# Substitutions in an antibody Fv against a Rap1a immunity protein domain

The target is a Rap1a immunity protein domain-containing protein from Rhizobiaceae.

Target sequence: MRAGIANEILRAACAATVALPLVSEAALAERADISNHAMLGKMDPDERYPFIAGIIEGIAYHRYKAGGKDSQAMNCVYDWFYDDAKAVDQIYESFAEFPDYPPASVIDALVSRKCGKQ

Starting Fv, with heavy chain (HC) and light chain (LC) each numbered sequentially: VH: EVHLLESGGNLVQPGGSLRLSCAASGFTIDDHNMSWVRQAPGKGLEWVSGVKKLSSNSDYADAVKGRFTITRDNSKNTLYLQMNSLRAEDTAIYYCAKLPGGDSIYYIDSWGQGTLVTVSS VL: DIQMTQSPSSLSASVGDRVTITCQASQDIENDLAWYQQKPGKAPELRIYDASSLQTGVPSRFSGSGSGTDFTFTISSLQPEDIATYYCQQSKKRRFTFGPGTKVDIK

The predicted pose of the binder on its target:
């Protein structure tokens, strides 16, 4: 759904880029900088864990809210990320395997595998 | 040849502090999850603390949380355990423990010889 | 935290006997279980990881089985050098926990 909306925006921007090409190209280039390789590469190593924990907190709260205050859906994410021995290592391994994907998309895929799809 | 050498164990009074060191050789300490495990005289093994590879992300057993701090110094290839507010119950041999550097395998594959901490009232 | 129990707390057996030690976890830990051998006066040593995988260099008389909450460690033919205390350890959760140990002696 959002990919389809993004494609529609891109088509409209391409049709209008004759008038505003630099703005459209700058916006597309800025979006490409959200790959996990690029984002983590800009961080000191000690900043990486708080960064991924922030993403986890957002995903957990979203599951809570989207499920009608579903505490069980939220707690599955917390129990996995904070208490599972392997979770943090699996996240970093997946970043290495999928370096061009945004961190949030990689983490959300792992959460869906562990806790079910939303 | 992996080798772990603990030091810094001593006799201290309750409320005192100690810092344990674990000098590692044969591997890069930052590439491995590392732990401290203790064993009171005549008792079983008790996990104390661990730190994740490539980070300062750490966790602690409830009995020591807020009193002990695990750190590593990558420049010295050394793991530390700062122990504050020591109690008689903390009397134990403290082992440095190395986990493998590979994917999703979480067991201790190397142990040091241990260093004795005695907290006497 | 996950509680680990072991049975028996101690045993004596003859050389050549089959020895079985059990370990139970308070919740499902899948296969995230290791077995350690600690000889008197020595540091522990890994024998079995992932419930059933034998560590390199460990004699084939040692084996492990089980999954979920119930696990078994077996010495198929007890040898004099197997006198030790054996510990199970869960690694499903970050705060690792050990069983209380099983002391194995020769009659």

None of these antibodies was made or assayed, so every structure and outcome is a prediction.

1. The first variant combined HC Ser56Glu in CDR-H2 with LC Lys93Thr in CDR-L3. The serine had grazed target Asp46, and the lysine had rested against target Asp83. Predicted binding was far weaker, and no reliable pose emerged. Adding negative charge and removing positive charge near aspartates may both be unfavorable, but the effects were not separated.

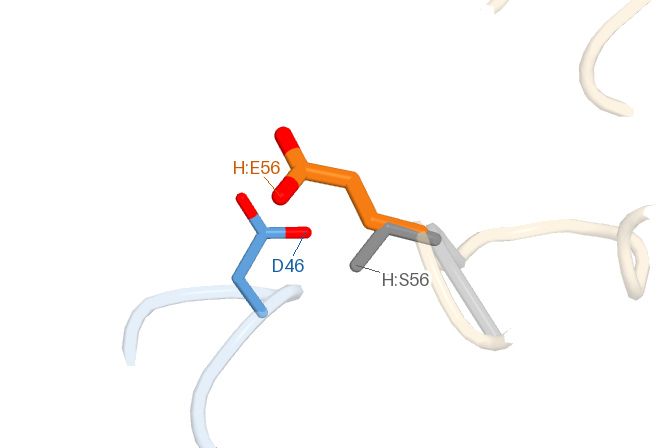
HC Ser56Glu near target Asp46, overlaid on the earlier pose, with the old side chain gray, the new one orange and target residues blue. Only one of the repeated predictions is pictured each time, with dashes for its possible hydrogen bonds; the text follows the consensus of the predictions, so the two can differ.

2. HC Lys52Leu replaced a CDR-H2 lysine that formed a salt bridge with target Asp89 and a hydrogen bond to the backbone of target Ala85. This variant came out far behind the start in the prediction and could not be placed with confidence. Leucine offers no polar group, so it probably left those oxygens poorly satisfied.

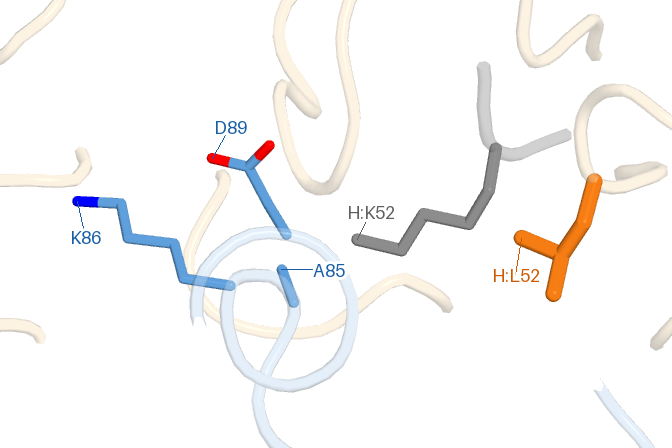
HC Lys52Leu with target Ala85, Lys86 and Asp89.

3. HC Asn57His changed a CDR-H2 residue that lay against target Tyr49 and hydrogen-bonded to it. Predicted binding was about the same, and the starting design was retained. Histidine kept the packing without the hydrogen bond, suggesting that the bond mattered little, while HC Ser104 gained contact with target Lys86.

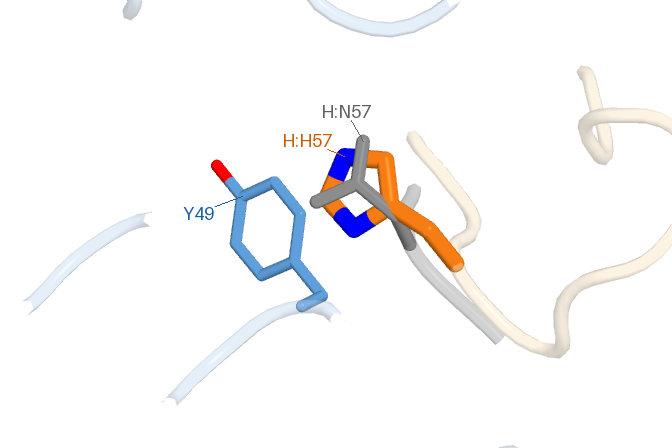
HC Asn57His with target Tyr49.

4. HC Leu54Tyr altered a CDR-H2 position that had no consistent target contact. By the score, it was level with the start and was not kept. The tyrosine only brushed target Pro45 and Arg48, probably too lightly to help. Against target Lys86, HC Ser104 gained contact and HC Tyr106 lost it.

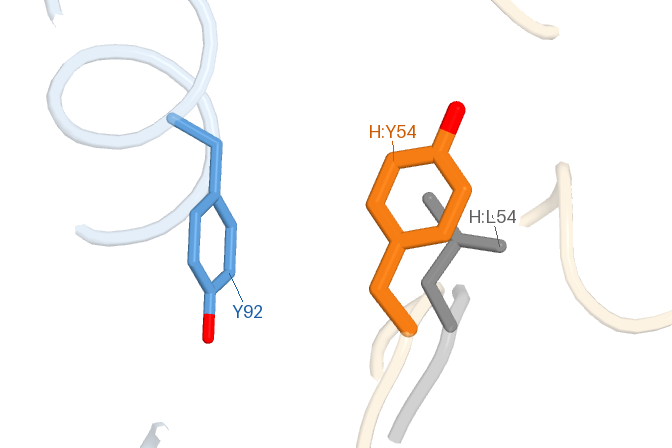
HC Leu54Tyr with target Tyr92.

5. HC Asn57Leu was paired with HC Asp103Gly in CDR-H3. The asparagine had bonded to target Tyr49, and the aspartate had sat near the like charge of target Glu93. The prediction hardly moved, so the start stood. Leucine touched target Tyr49 and Val88, and the glycine backbone hydrogen-bonded to target Glu93. These apparently favorable contacts do not explain the tie.

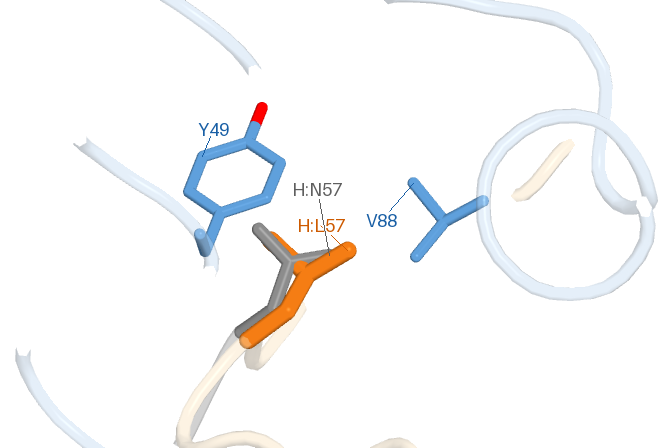
HC Asn57Leu with target Tyr49 and Val88.

6. HC Ser55Thr added a methyl group to a CDR-H2 residue that had skimmed target Asp46. The variant came out ahead in the prediction and became the best design so far. Threonine settled against Tyr92 on a target helix, where the extra methyl plausibly supplied nonpolar surface for the aromatic ring.

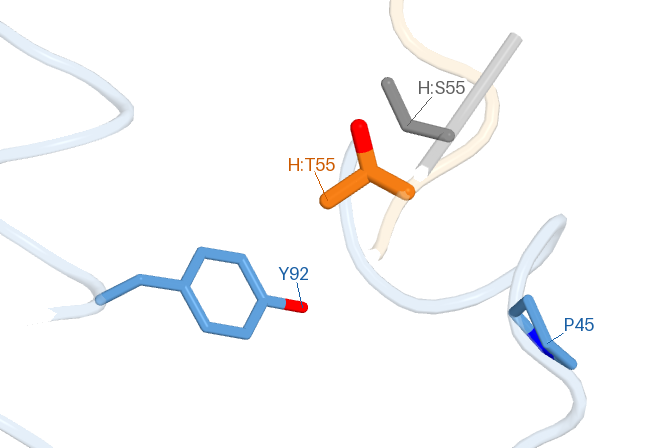
HC Ser55Thr with target Pro45 and Tyr92.

7. HC Asn57Tyr enlarged the residue lying against target Tyr49. It was inferior by the score to the best design so far and was dropped. The Tyr49 contact remained; elsewhere, new hydrogen bonds formed, but LC Arg94 lost its packing against target Asp83. The bulky ring may have shifted the fit.

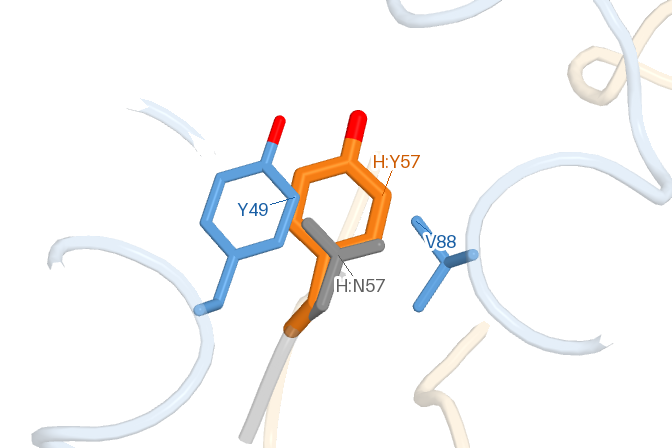
HC Asn57Tyr with target Tyr49 and Val88.

8. HC Tyr106Phe removed the hydroxyl from a CDR-H3 residue that pressed against target Lys86 and Asp89 and hydrogen-bonded to the latter. Predicted binding was essentially unchanged, and tyrosine stayed. Phenylalanine preserved the packing alone, so the hydrogen bond appeared dispensable.

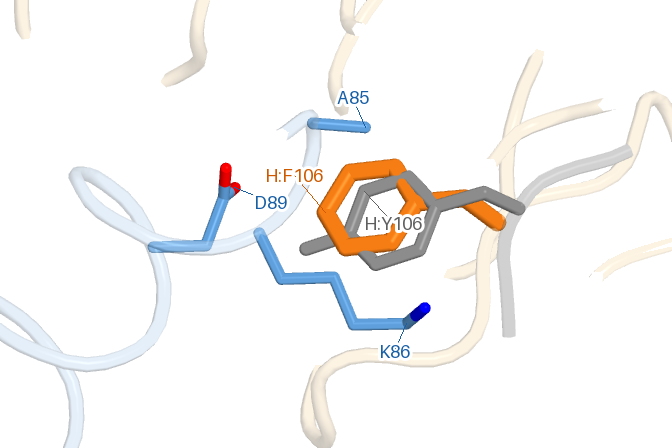
HC Tyr106Phe with target Ala85, Lys86 and Asp89.

9. HC Asp103Glu lengthened an acidic side chain in marginal contact with target Glu93. The variant drew level in the prediction and was not adopted. Glutamate engaged that residue just as lightly and carried the same charge, which probably left little to change.

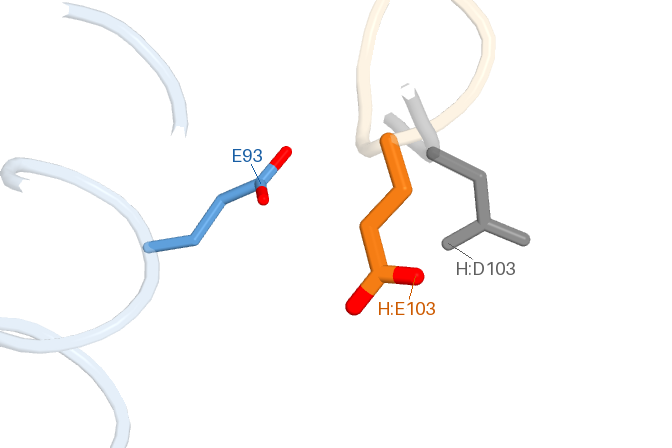
HC Asp103Glu with target Glu93.

10. HC Asn33His in CDR-H1 accompanied LC Lys93Arg. The asparagine had hydrogen-bonded to target Asp89, and the lysine had leaned on target Asp83. By the score, the pair was far inferior. Both replacements kept those contacts, but histidine also pressed on target Asp89, which lost its salt bridge to HC Lys52. Crowding there is a possible cause, though neither substitution was isolated.

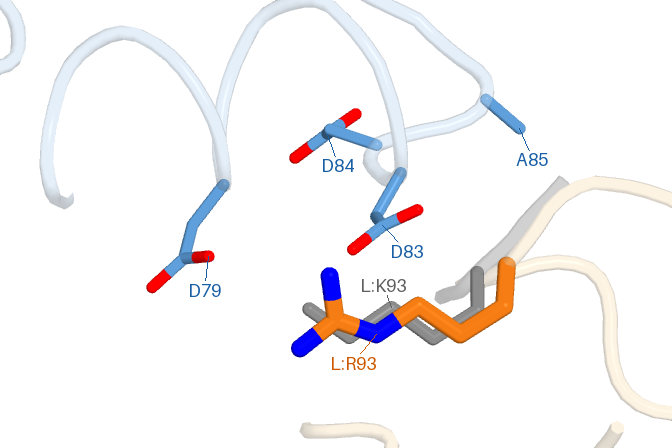
LC Lys93Arg with target Asp79, Asp83, Asp84 and Ala85.

11. HC Thr55Arg exchanged the threonine beside target Tyr92 for a long, positive side chain. Predicted binding was weaker. Arginine formed a salt bridge with target Asp46 but left Tyr92, and HC Tyr106 no longer packed against target Asp89. The charge pair apparently did not repay the lost packing.

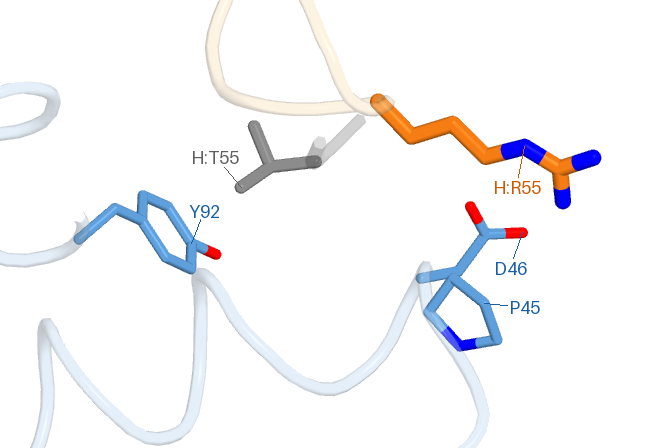
HC Thr55Arg with target Pro45, Asp46 and Tyr92.

12. HC Tyr106Met replaced the ring that contacted target Lys86 and Asp89. The variant was superior by the score, and methionine joined HC Thr55 in the best design so far. It gave up the hydrogen bond to target Asp89 but extended the packing to target Ala85. A flexible side chain may follow this loop-to-helix junction better than a rigid ring.

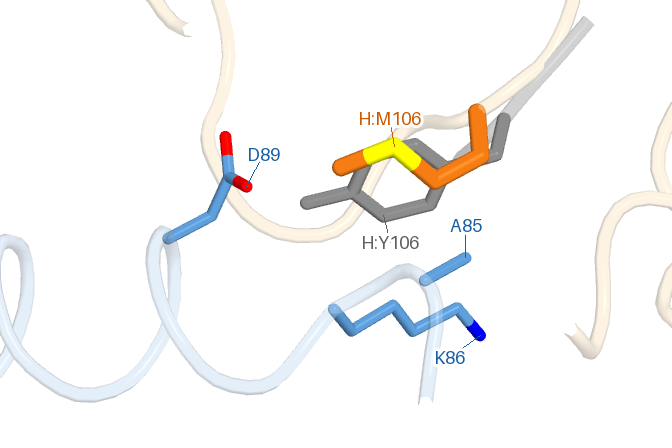
HC Tyr106Met with target Ala85, Lys86 and Asp89.

13. HC Lys52Arg was combined with HC Asp103Ser. The lysine had bonded to target Ala85 and Asp89 while packing against Val88 and Asp89; the aspartate had touched target Glu93. This pair came out behind in the prediction. Arginine kept the polar bonds but lost the packing against Asp89, and serine scarcely reached Glu93. A looser fit at either position could be responsible.

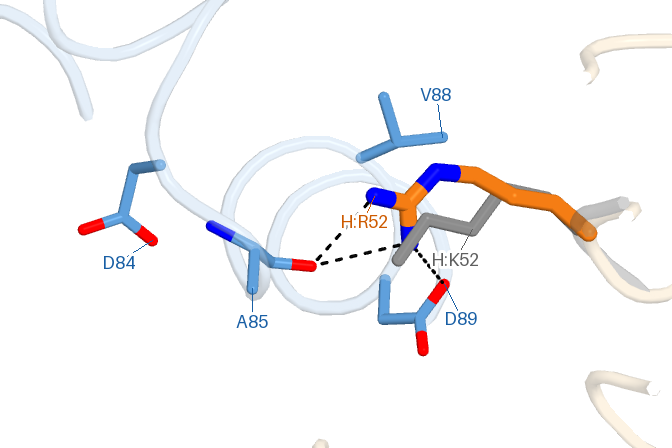
HC Lys52Arg with target Asp84, Ala85, Val88 and Asp89.

14. HC Ser56Arg changed a serine that now rested on target Asp46. The result was weaker predicted binding. Arginine lay against target Pro45 instead, and its neighbors gained contacts, but HC Asn33 lost its hydrogen bond to target Asp89 and HC Lys52 its packing there. Accommodating arginine may have pulled the binder away from that aspartate.

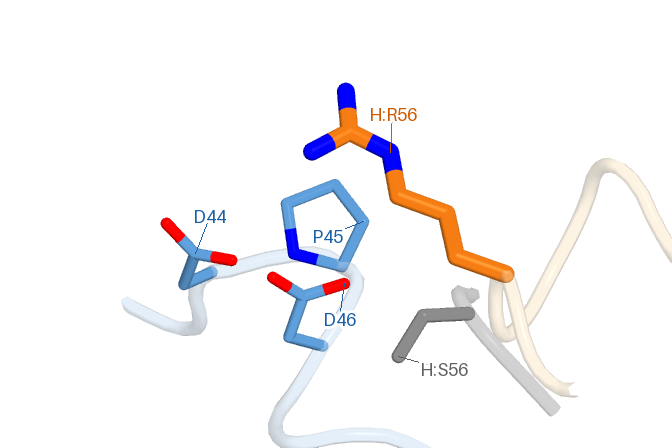
HC Ser56Arg with target Asp44, Pro45 and Asp46.

15. HC Lys52Asn was tried with HC Leu54Tyr. The lysine had engaged target Ala85, Val88 and Asp89, while the leucine now touched target Tyr92 and bonded through its backbone to target Arg48. Predicted binding was stronger, and both substitutions were carried forward. Asparagine hydrogen-bonded to target Asp89, suggesting that a neutral donor could suffice. Tyrosine kept the backbone bond, spread across target Asp89, Tyr92 and Glu93, and hydrogen-bonded to Glu93. Since HC Leu54Tyr alone had made no difference to the start, any benefit from it probably depended on HC Asn52 or the earlier substitutions.

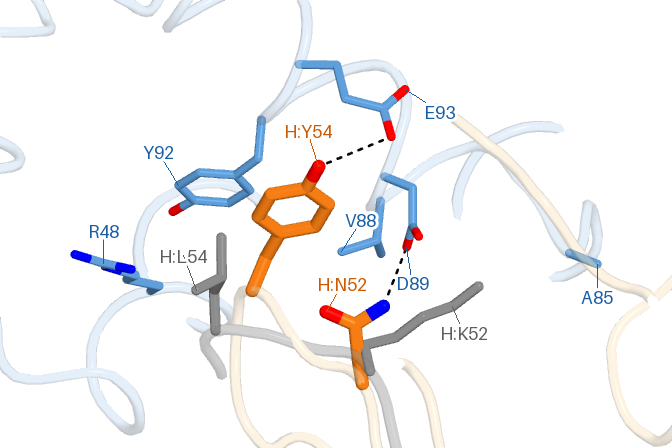
HC Leu54Tyr and HC Lys52Asn with target Arg48, Ala85, Val88, Asp89, Tyr92 and Glu93.

16. HC Ser56Asp came with HC Ser104Gly in CDR-H3. The first serine had grazed target Pro45; the second had touched target Lys86 and bonded to target Glu93 through both backbone and side chain. In the prediction, the variant fell behind the best design so far. Aspartate remained peripheral, and glycine kept only faint contacts. The lost hydrogen bonds are a plausible cause, although the added charge could also have contributed.

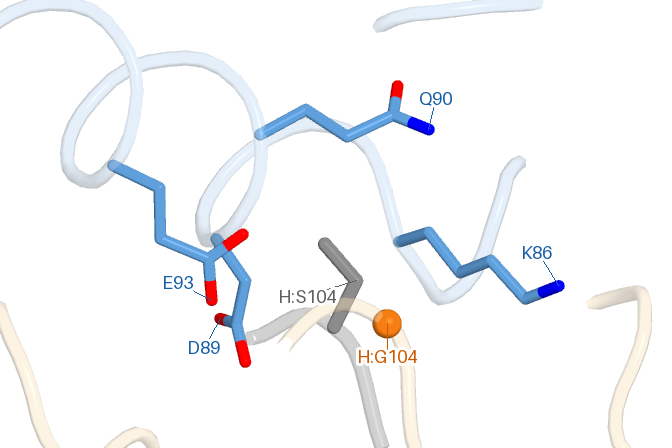
HC Ser104Gly with target Lys86, Asp89, Gln90 and Glu93.

17. LC Arg94Lys altered a CDR-L3 residue whose backbone hydrogen-bonded to that of target Asp83. The score showed no appreciable difference, and arginine was retained. Lysine preserved that bond, added bonds to the backbone of target Phe81 and Tyr82, and lay along target Tyr82, Asp83 and Asp84. Why these extra contacts brought no gain is unclear.

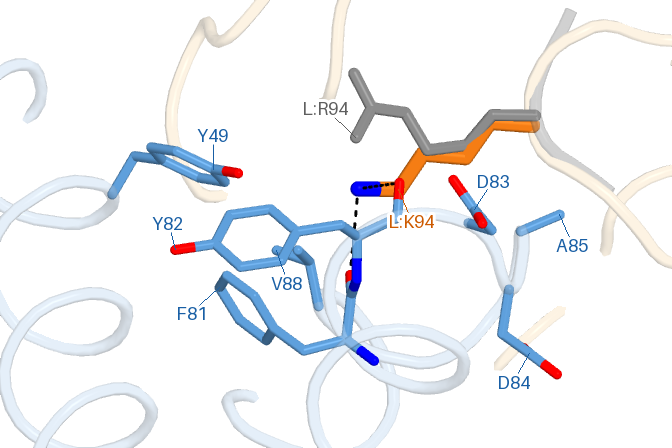
LC Arg94Lys with target residues including Phe81, Tyr82, Asp83 and Asp84.

The best design overall was variant 15, carrying HC Lys52Asn, Leu54Tyr, Ser55Thr and Tyr106Met. Its predicted binding was far stronger than that of the start, and its interface was modelled with confidence.

Final sequence: VH: EVHLLESGGNLVQPGGSLRLSCAASGFTIDDHNMSWVRQAPGKGLEWVSGVNKYTSNSDYADAVKGRFTITRDNSKNTLYLQMNSLRAEDTAIYYCAKLPGGDSIMYIDSWGQGTLVTVSS VL: DIQMTQSPSSLSASVGDRVTITCQASQDIENDLAWYQQKPGKAPELRIYDASSLQTGVPSRFSGSGSGTDFTFTISSLQPEDIATYYCQQSKKRRFTFGPGTKVDIK

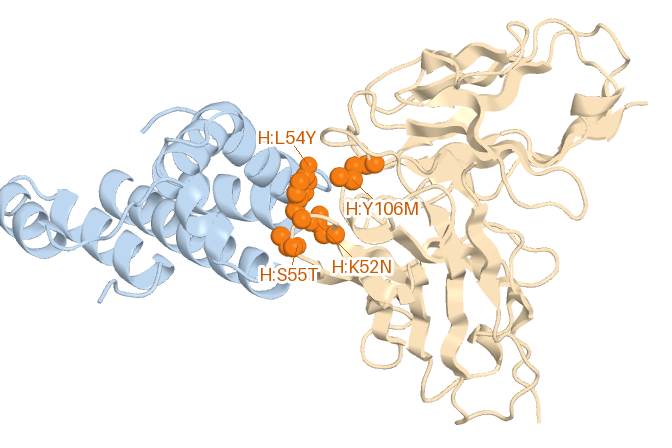
The final complex, with the target pale blue, the binder pale orange and side chains that differ from the start as orange spheres.

Against this target, the predictions favored polar partners for target Asp89, supplied by HC Asn33 and Asn52, surrounded by close packing. That packing came from an aromatic HC Tyr54 along the target helix, a compact HC Thr55 against target Tyr92, and a flexible HC Met106 over target Ala85, Lys86 and Asp89. HC Ser104 offered a small hydroxyl to target Glu93. The favored design also retained salt bridges from LC Asp32 to target Lys86 and from LC Lys92 to target Asp84, though neither position was varied, along with backbone bonds between CDR-L3 and target Asp83 and Ala85.

The predictions disfavored leucine at HC 52, arginine at HC 55 or 56, and tyrosine at HC 57. Acidic residues at HC 56, arginine at HC 52, serine at HC 103, glycine at HC 104 and changes at HC 33 or LC 93 fell behind too, but were tried only in pairs. Although the site is acidic, the predictions favored a snug fit with well-placed hydrogen bonds over added positive charge.